# Reading a minibinder interface against UPF0235 protein GWN00_26700

The target is the bacterial UPF0235 protein GWN00_26700, or possibly one domain of it.

Target sequence: MQKFKITNAEGGAAFQVMVTPNANTNQLIGKENDVVQIDLKVVSNHAAIDRALVAFLAEKLGLSLEKIAITAGKSVEKRVVIVMGITPEEVEERLFR

The site spans target strands carrying A14 to Q16, I68 to T71, V80, I82 and M84. Around them lie the target's helical E66 and K67 and loops bearing Q2, F4, I6 and A72 to K74.

The binder is a helical miniprotein of 63 residues, starting as: RVSLRSLARTLFRYYPDLRPRFEELRAIEGSSEEDEERVAYEALSEFFSPESVESLRRLARAQ

The predicted pose of the binder on its target:
Amino acid sequence: MQKFKITNAEGGAAFQVMVTPNANTNQLIGKENDVVQIDLKVVSNHAAIDRALVAFLAEKLGLSLEKIAITAGKSVEKRVVIVMGITPEEVEERLFR
Amino acid sequence: RVSLRSLARTLFRYYPDLRPRFEELRAIEGSSEEDEERVAYEALSEFFSPESVESLRRLARAQ
């Protein structure tokens, strides 16, 4: 996970997520090559996936929605997540506890 | 203070194609914070979906 510091504020974490949509449940599968693997019970639509992913991560990390940003490039499956007010070590602990 | 430009610096590590877009727009840097935000928003919108850009804006404004 990438650690960074933001001006005069507590730092954050950035990490990649691979989403498998159309899953039977919302669940954290694991981590492979520093990419977090997540199943989401959501149709394969970019906006729907992002909304479901934000909700899933907010719950798992105990963060309010405004502390989470999700970006997707041209790849449908991979996202880069940026979270604020939490360290990479805390993210890993809360996701994989 | 967090800006869209500072968030883009983190994203360059994952999206190298984004870097030239910001470098081109940085050449007109030196304006107000509102102009920097607008230019960053336009560059990100060209590269990312509206949902992604809104996520980044919401994050930056909340910090």
């Amino acid at each position: 996970m990438q650690k960074f510091k933001i001006t005069n504020a507590e730092g954050g974490a950035a990490f990649q997520v691979m989403v498998t949509p159309n899953a039977n449940t919302n669940q954290l599968i694991g981590k492979e090559n520093d990419v977090v693997q997540i199943d989401l019970k959501v149709v394969s639509n970019h906006a729907a996936i992002d909304r479901a992913l934000v909700a899933f991560l907010a719950e798992k990390l105990g963060l309010s929605l405004e502390k989470i940003a999700i970006t997707a490039g041209k790849s449908v499956e991979k996202r880069v997540v940026i979270v604020m007010g939490i360290t990479p070590e805390e993210v890993e602990e809360r996701l994989f506890r | 203070r967090v800006s869209l430009r500072s968030l883009a610096r983190t994203l360059f590590r994952y999206y190298p194609d984004l870097r030239p877009r910001f470098e081109e727009l940085r050449a007109i840097e030196g304006s107000s914070e509102e102009d920097e935000e607008r230019v960053a928003y336009e560059a990100l919108s060209e590269f990312f979906s509206p949902e992604s850009v809104e996520s980044l804006r919401r994050l930056a404004r909340a910090q």

Each round applies script-chosen edits to the working design, the best one so far. Every structure here, and every gain, loss or tie, is estimated by computation rather than measured.

## Round 1: L59E

Q: What happens when L59, in the binder's fourth helix, becomes glutamate?

A: L59E is predicted to bind far worse. The leucine nestles among target K67, I68, A69, I82 and M84, whereas the variant cannot be placed reliably. Burying a charge in this largely nonpolar patch probably costs too much. L59 stays.

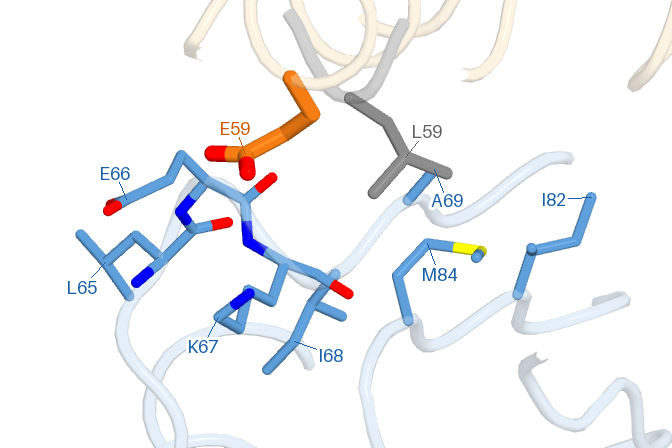
L59E is overlaid on the earlier pose, with the old side chain gray, the new one orange and target residues, including I68, I82 and M84, blue. Each close-up shows one of several predicted models, with close polar atoms joined by dashes; the description keeps to bonds found in a majority of the models.

## Round 2: E33P and S52A

Q: What about E33P in the third helix with S52A in the fourth?

A: Predicted affinity is essentially unchanged. Binder position 33 has no lasting contact either way. S52 rests on target T71 and hydrogen-bonds to the A72 backbone, while alanine, lacking the hydroxyl, only grazes target I70 and T71. That bond appears dispensable here. Neither edit is kept.

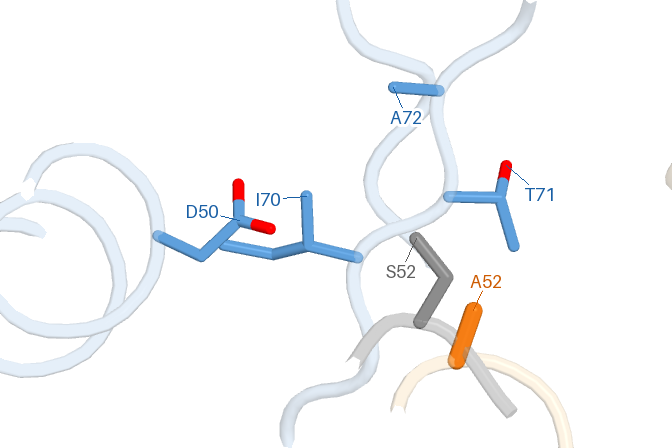
S52A is shown beside target I70, T71 and A72.

## Round 3: V2I and T10E

Q: How does the design respond to V2I in its opening loop and T10E in its first helix?

A: The pair is predicted to bind better. Isoleucine keeps valine's contact with target I6, glutamate reaches target I6 as well as F4, and binder Y14 gains contact with target Q2. The longer side chains may cover this loop more fully, though their contributions cannot be separated. Both enter the working design.

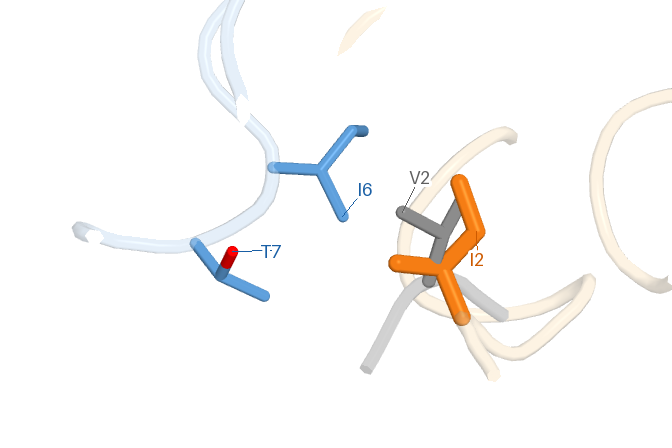
V2I is shown near target I6 and T7.

## Round 4: Y15A, E51Q and S55A

Q: What follows from Y15A, just after the first helix, with E51Q and S55A in the fourth?

A: This variant is far less likely to bind, by the model. Beforehand, binder Y15 leans on target V80, binder S55 touches target A69 and hydrogen-bonds to the I70 backbone, and binder E51 has no regular partner. Afterward, no dependable pose emerges. Losing the ring, the serine hydroxyl or both is a plausible cause. All three edits are dropped.

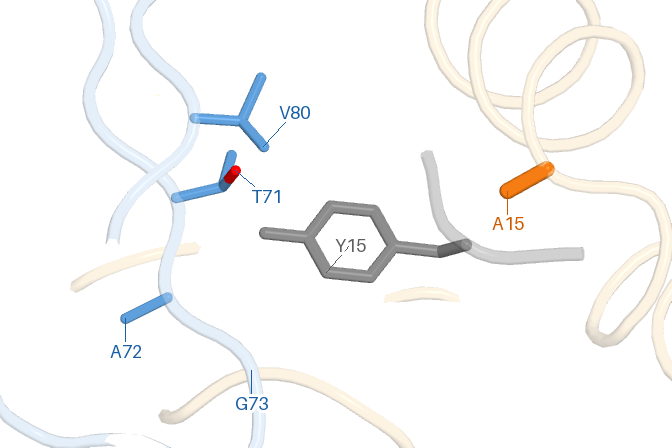
Y15A is overlaid on the earlier pose near target T71, G73 and V80.

## Round 5: I2V and Q63E

Q: Suppose both ends of the binder change, through I2V and Q63E?

A: Predicted affinity is lower. Binder position 2 still touches target I6. Q63 hydrogen-bonds to target K67 and the E66 backbone and lies against M84, but glutamate loses these contacts and sits near the target's E10. Repulsion between like charges may contribute, although I2V could share the blame. I2 and Q63 remain.

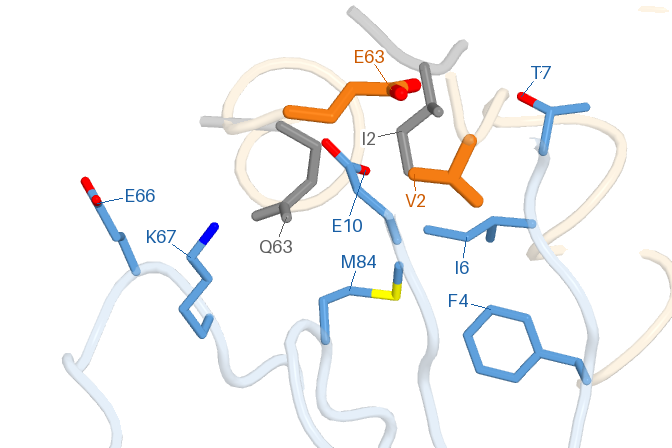
Q63E and I2V appear with target I6, E10, E66, K67 and M84.

## Round 6: L59Y

Q: What does a tyrosine ring do at binder position 59?

A: L59Y is predicted to destabilize the complex severely. Tyrosine leaves most of leucine's partners and touches target I6 and M84. The binder shifts, and despite some new contacts, its Y14 loses a hydrogen bond to the target's A14 backbone and packing against Q16 and V80. The ring and its hydroxyl seem not to fit where leucine does. L59 is retained.

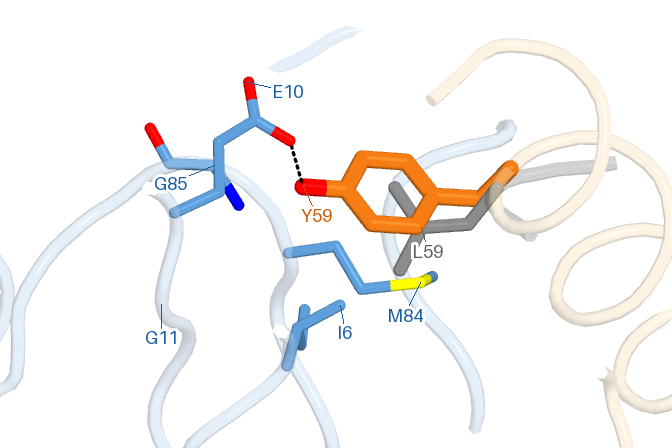
L59Y is shown near target I6 and M84, with the old binder overlaid on the new pose.

## Round 7: R1H

Q: What if the binder's first residue goes from arginine to histidine?

A: R1H is predicted to bind worse. Arginine only brushes target T7, and histidine makes no persistent contact. The edit removes a positive charge, but the contacts do not explain the result. R1 stays.

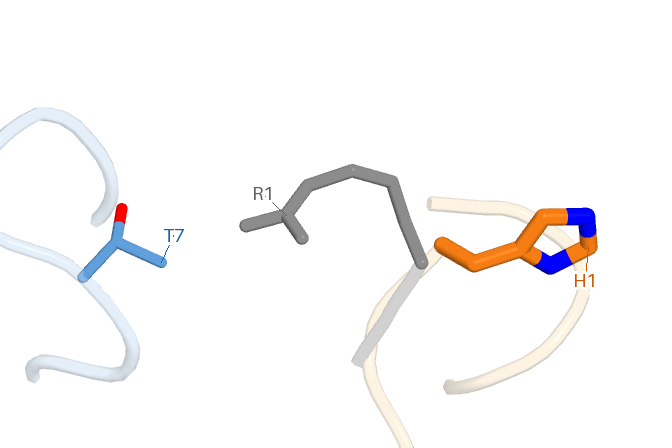
R1H is shown with target T7.

## Round 8: E10D and Y14F

Q: How do E10D and Y14F, both in the first helix, fare together?

A: The variant is about as likely to bind as the working design, by the model. The shorter aspartate trades target F4 and I6 for A9, and binder I2 also leaves target I6. Phenylalanine gives up tyrosine's hydrogen bond to the target's A14 backbone and its Q2 contact, but touches target F15 alongside A14, Q16 and V80. The effects may be small or may cancel. Neither edit is adopted.

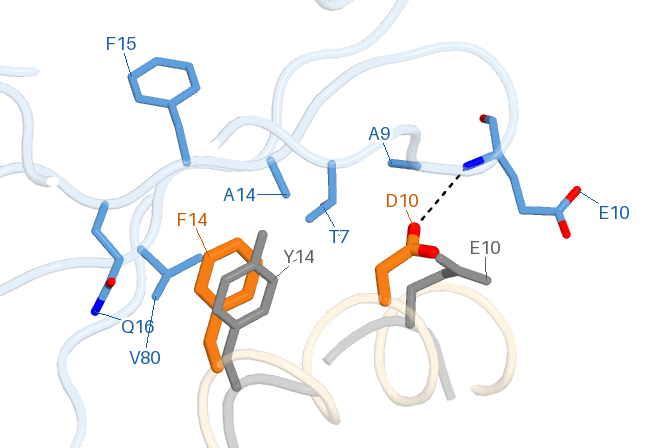
Y14F and E10D appear with target A9, A14, F15, Q16 and V80.

## Round 9: E10D and F48Y

Q: And if E10D comes with F48Y, in the loop before the fourth helix?

A: Predicted affinity is much lower. Aspartate holds no stable contact, and binder residue 48 keeps target T71 but loses A72. The pose moves, costing binder Y14 its packing against target Q2 and A14, and binder Q63 its bond to the target's E66 backbone. Because round 8 tolerates E10D, suspicion falls on the added hydroxyl, though it is not tested alone. Both edits are discarded.

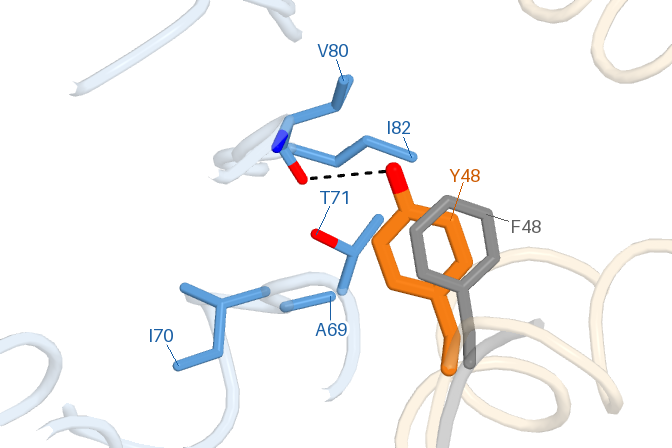
F48Y is shown near target I70, T71 and V80, with the old binder overlaid on the new pose.

## Round 10: L59G and A62V

Q: What comes of pairing L59G with A62V in the fourth helix?

A: The pair is predicted to bind far worse. Glycine retains only a faint touch on target M84, and valine loses alanine's contact with target E66. The binder repositions so that its Y15 replaces its Y14 against target A14 and Q16. Glycine probably leaves the nonpolar patch unfilled and may loosen the helix, but valine could also contribute. The working design stands.

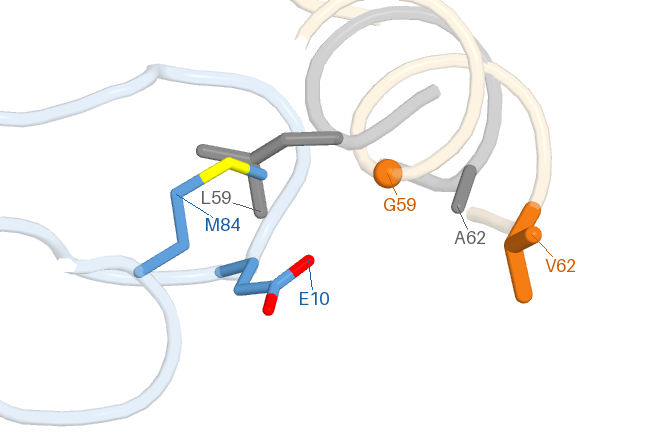
L59G and A62V appear near target E10 and M84, with the old binder overlaid on the new pose.

## Round 11: L59F

Q: How does phenylalanine compare with leucine at binder position 59?

A: By the model, L59F is less likely to bind. The ring keeps all of leucine's partners and adds target E66, yet binder S52 and S55 lose their hydrogen bonds to the target backbone at A72 and I70. The chemistry seems suitable, but the extra bulk may pry the neighboring helical turns away. Leucine stays.

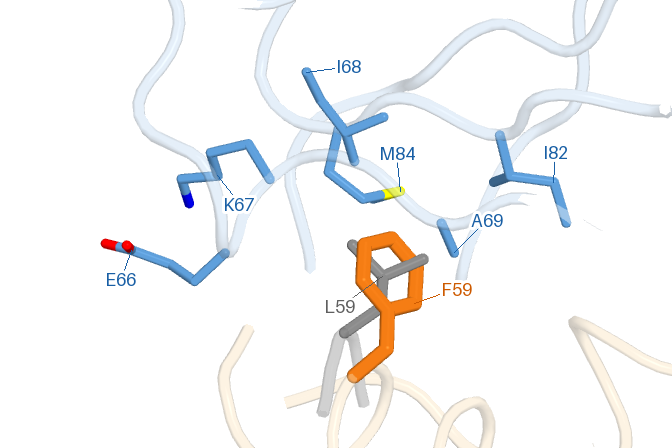
L59F is shown among target E66, K67, I68, A69, I82 and M84.

## Round 12: E10T, R13Q and Y14F

Q: What happens when the first helix takes E10T, R13Q and Y14F?

A: Together they are predicted to stabilize the complex. Threonine keeps target F4 but releases I6, and glutamine only skims target Q2, to which arginine hydrogen-bonds. Phenylalanine loses tyrosine's backbone bond but adds target F15 to Q2, A14, Q16 and V80.

Better ring packing may outweigh the lost hydrogen bonds. Still, Y14F also appears in the neutral round 8, so credit belongs to the combination. All three edits are carried forward.

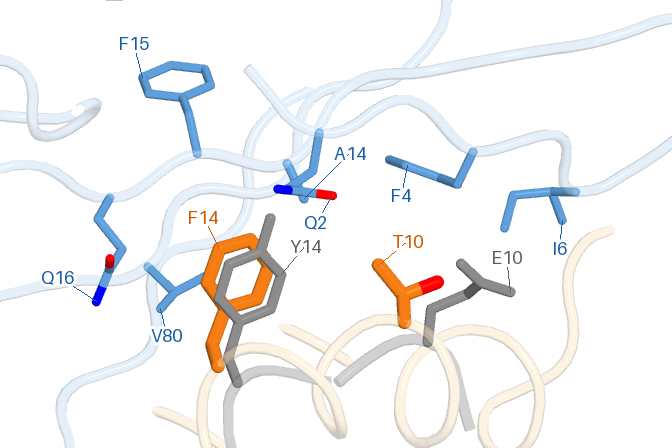
Y14F and E10T appear with target Q2, F4, A14, F15, Q16 and V80.

## Round 13: F48L

Q: What does exchanging the ring at binder position 48 for leucine do?

A: With F48L, predicted affinity is higher. Phenylalanine lies across target T71, A72 and G73. Leucine touches only T71, and binder S49 gains a backbone-to-backbone hydrogen bond with target A72. A smaller side chain probably lets the two loops pair, a reading that also fits the result with the larger tyrosine in round 9. L48 joins the working design.

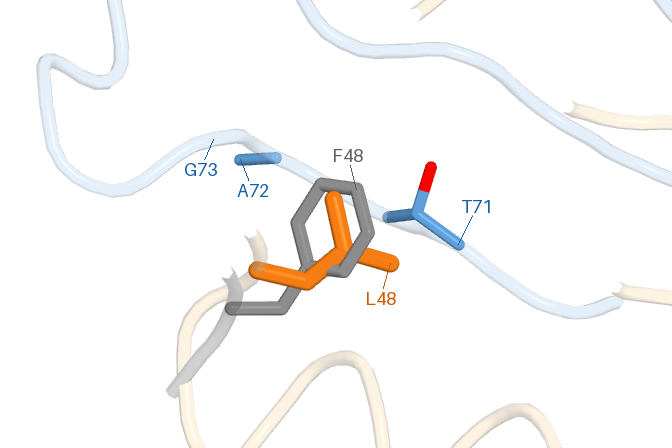
F48L is shown beside target T71, A72 and G73.

## Round 14: T10N, L11F and F47L

Q: What about T10N and L11F in the first helix, with F47L in the third?

A: The set is predicted to destabilize the complex greatly. Asparagine still meets target F4, and binder residue 47 keeps its backbone bond to target K74. The ring at binder position 11 adds target T71 to V80 and I82. Meanwhile, binder I2 loses target M84, binder L7 loses target I82, and binder Y15 loses its bond to the target's T71 backbone. Crowding by the new ring is plausible but unproven. None of the edits is kept.

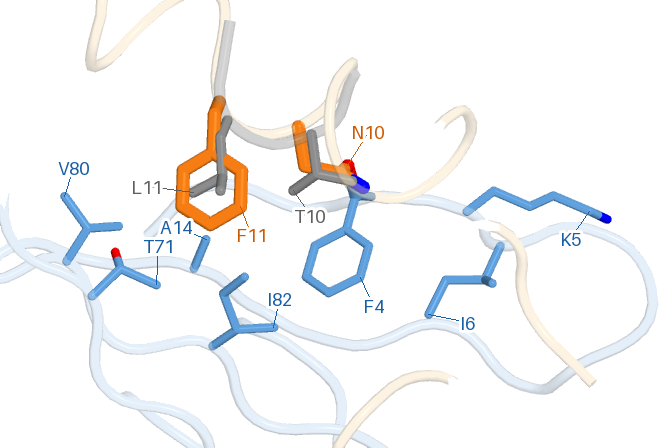
L11F and T10N appear with target F4, T71, V80 and I82.

## Round 15: Q13H, S52Q and A62K

Q: How does Q13H in the first helix combine with S52Q and A62K in the fourth?

A: This variant is predicted to bind much worse. Histidine gains a hydrogen bond to target Q2, and glutamine preserves serine's contacts with target T71 and A72, but lysine scarcely reaches alanine's partner, target E66. Binder S49 and S55 lose their bonds to the target backbone, and binder L59 loses target A69. The longer side chains may unseat the fourth helix. The working design is unchanged.

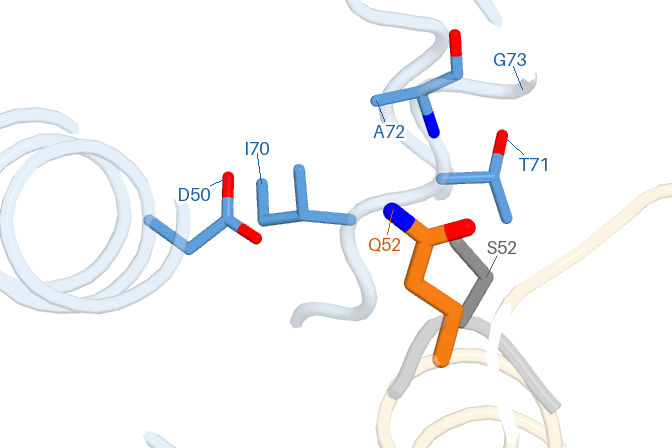
S52Q is shown near target I70, T71, A72 and G73.

## Round 16: Q13H and F47Y

Q: What if Q13H is paired with F47Y instead?

A: Predicted affinity stays about the same. Histidine again hydrogen-bonds to target Q2, and binder residue 47 still holds target K74 through its backbone, which needs no particular side chain. This suggests that the loss in round 15 owes more to S52Q or A62K than to Q13H. Neither edit is carried forward.

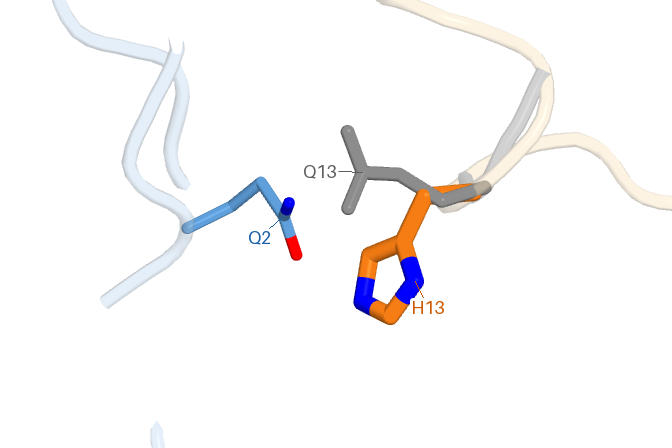
Q13H is shown with target Q2.

## The resulting design: V2I, R13Q, Y14F and F48L

The best design overall comes from round 13 and is predicted to bind far better than the start, with a confidently modelled interface. It carries V2I, R13Q, Y14F and F48L, with position 10 back at threonine.

Final sequence: RISLRSLARTLFQFYPDLRPRFEELRAIEGSSEEDEERVAYEALSEFLSPESVESLRRLARAQ

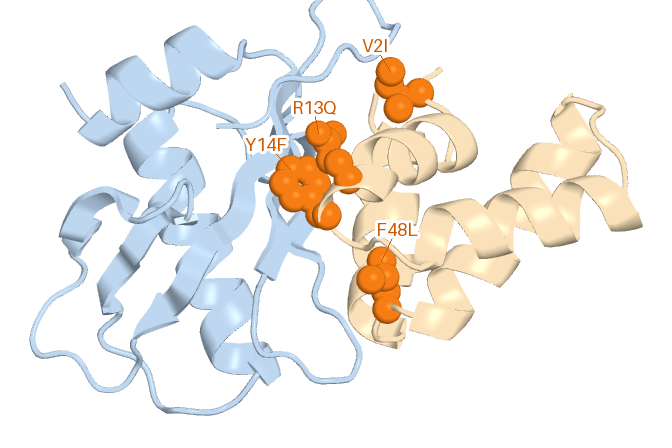
The whole final complex shows the target in pale blue and the binder in pale orange, with side chains that differ from the start as orange spheres.

## What this target wants from a binder

The predictions favor nonpolar side chains of closely matched size over the target's strands. The clearest case is leucine at binder position 59, against target I68, A69, I82 and M84. Binder I2, L7, L11, F14 and Y15 extend the cover across target M84, I82, V80 and A14 to Q16, though their individual contributions are less certain.

Along target I70 to K74, the predictions favor a close approach that allows hydrogen bonds to the target backbone. Leucine suits binder position 48, while binder Y15, S52 and S55 offer hydroxyls and binder F47 and S49 bond through their own backbones. At the binder's end, neutral Q63 reaches the backbone of target E66.

The predictions argue against an acidic or aromatic residue at binder position 59, and against a ring at 48. More tentatively, since these edits come in groups, they disfavor stripping side chains at 15, 55 or 59, adding bulk at 11, 52 or 62, and placing a negative charge at 63. A side chain that gains contacts of its own can still lower predicted affinity when its neighbors lose theirs.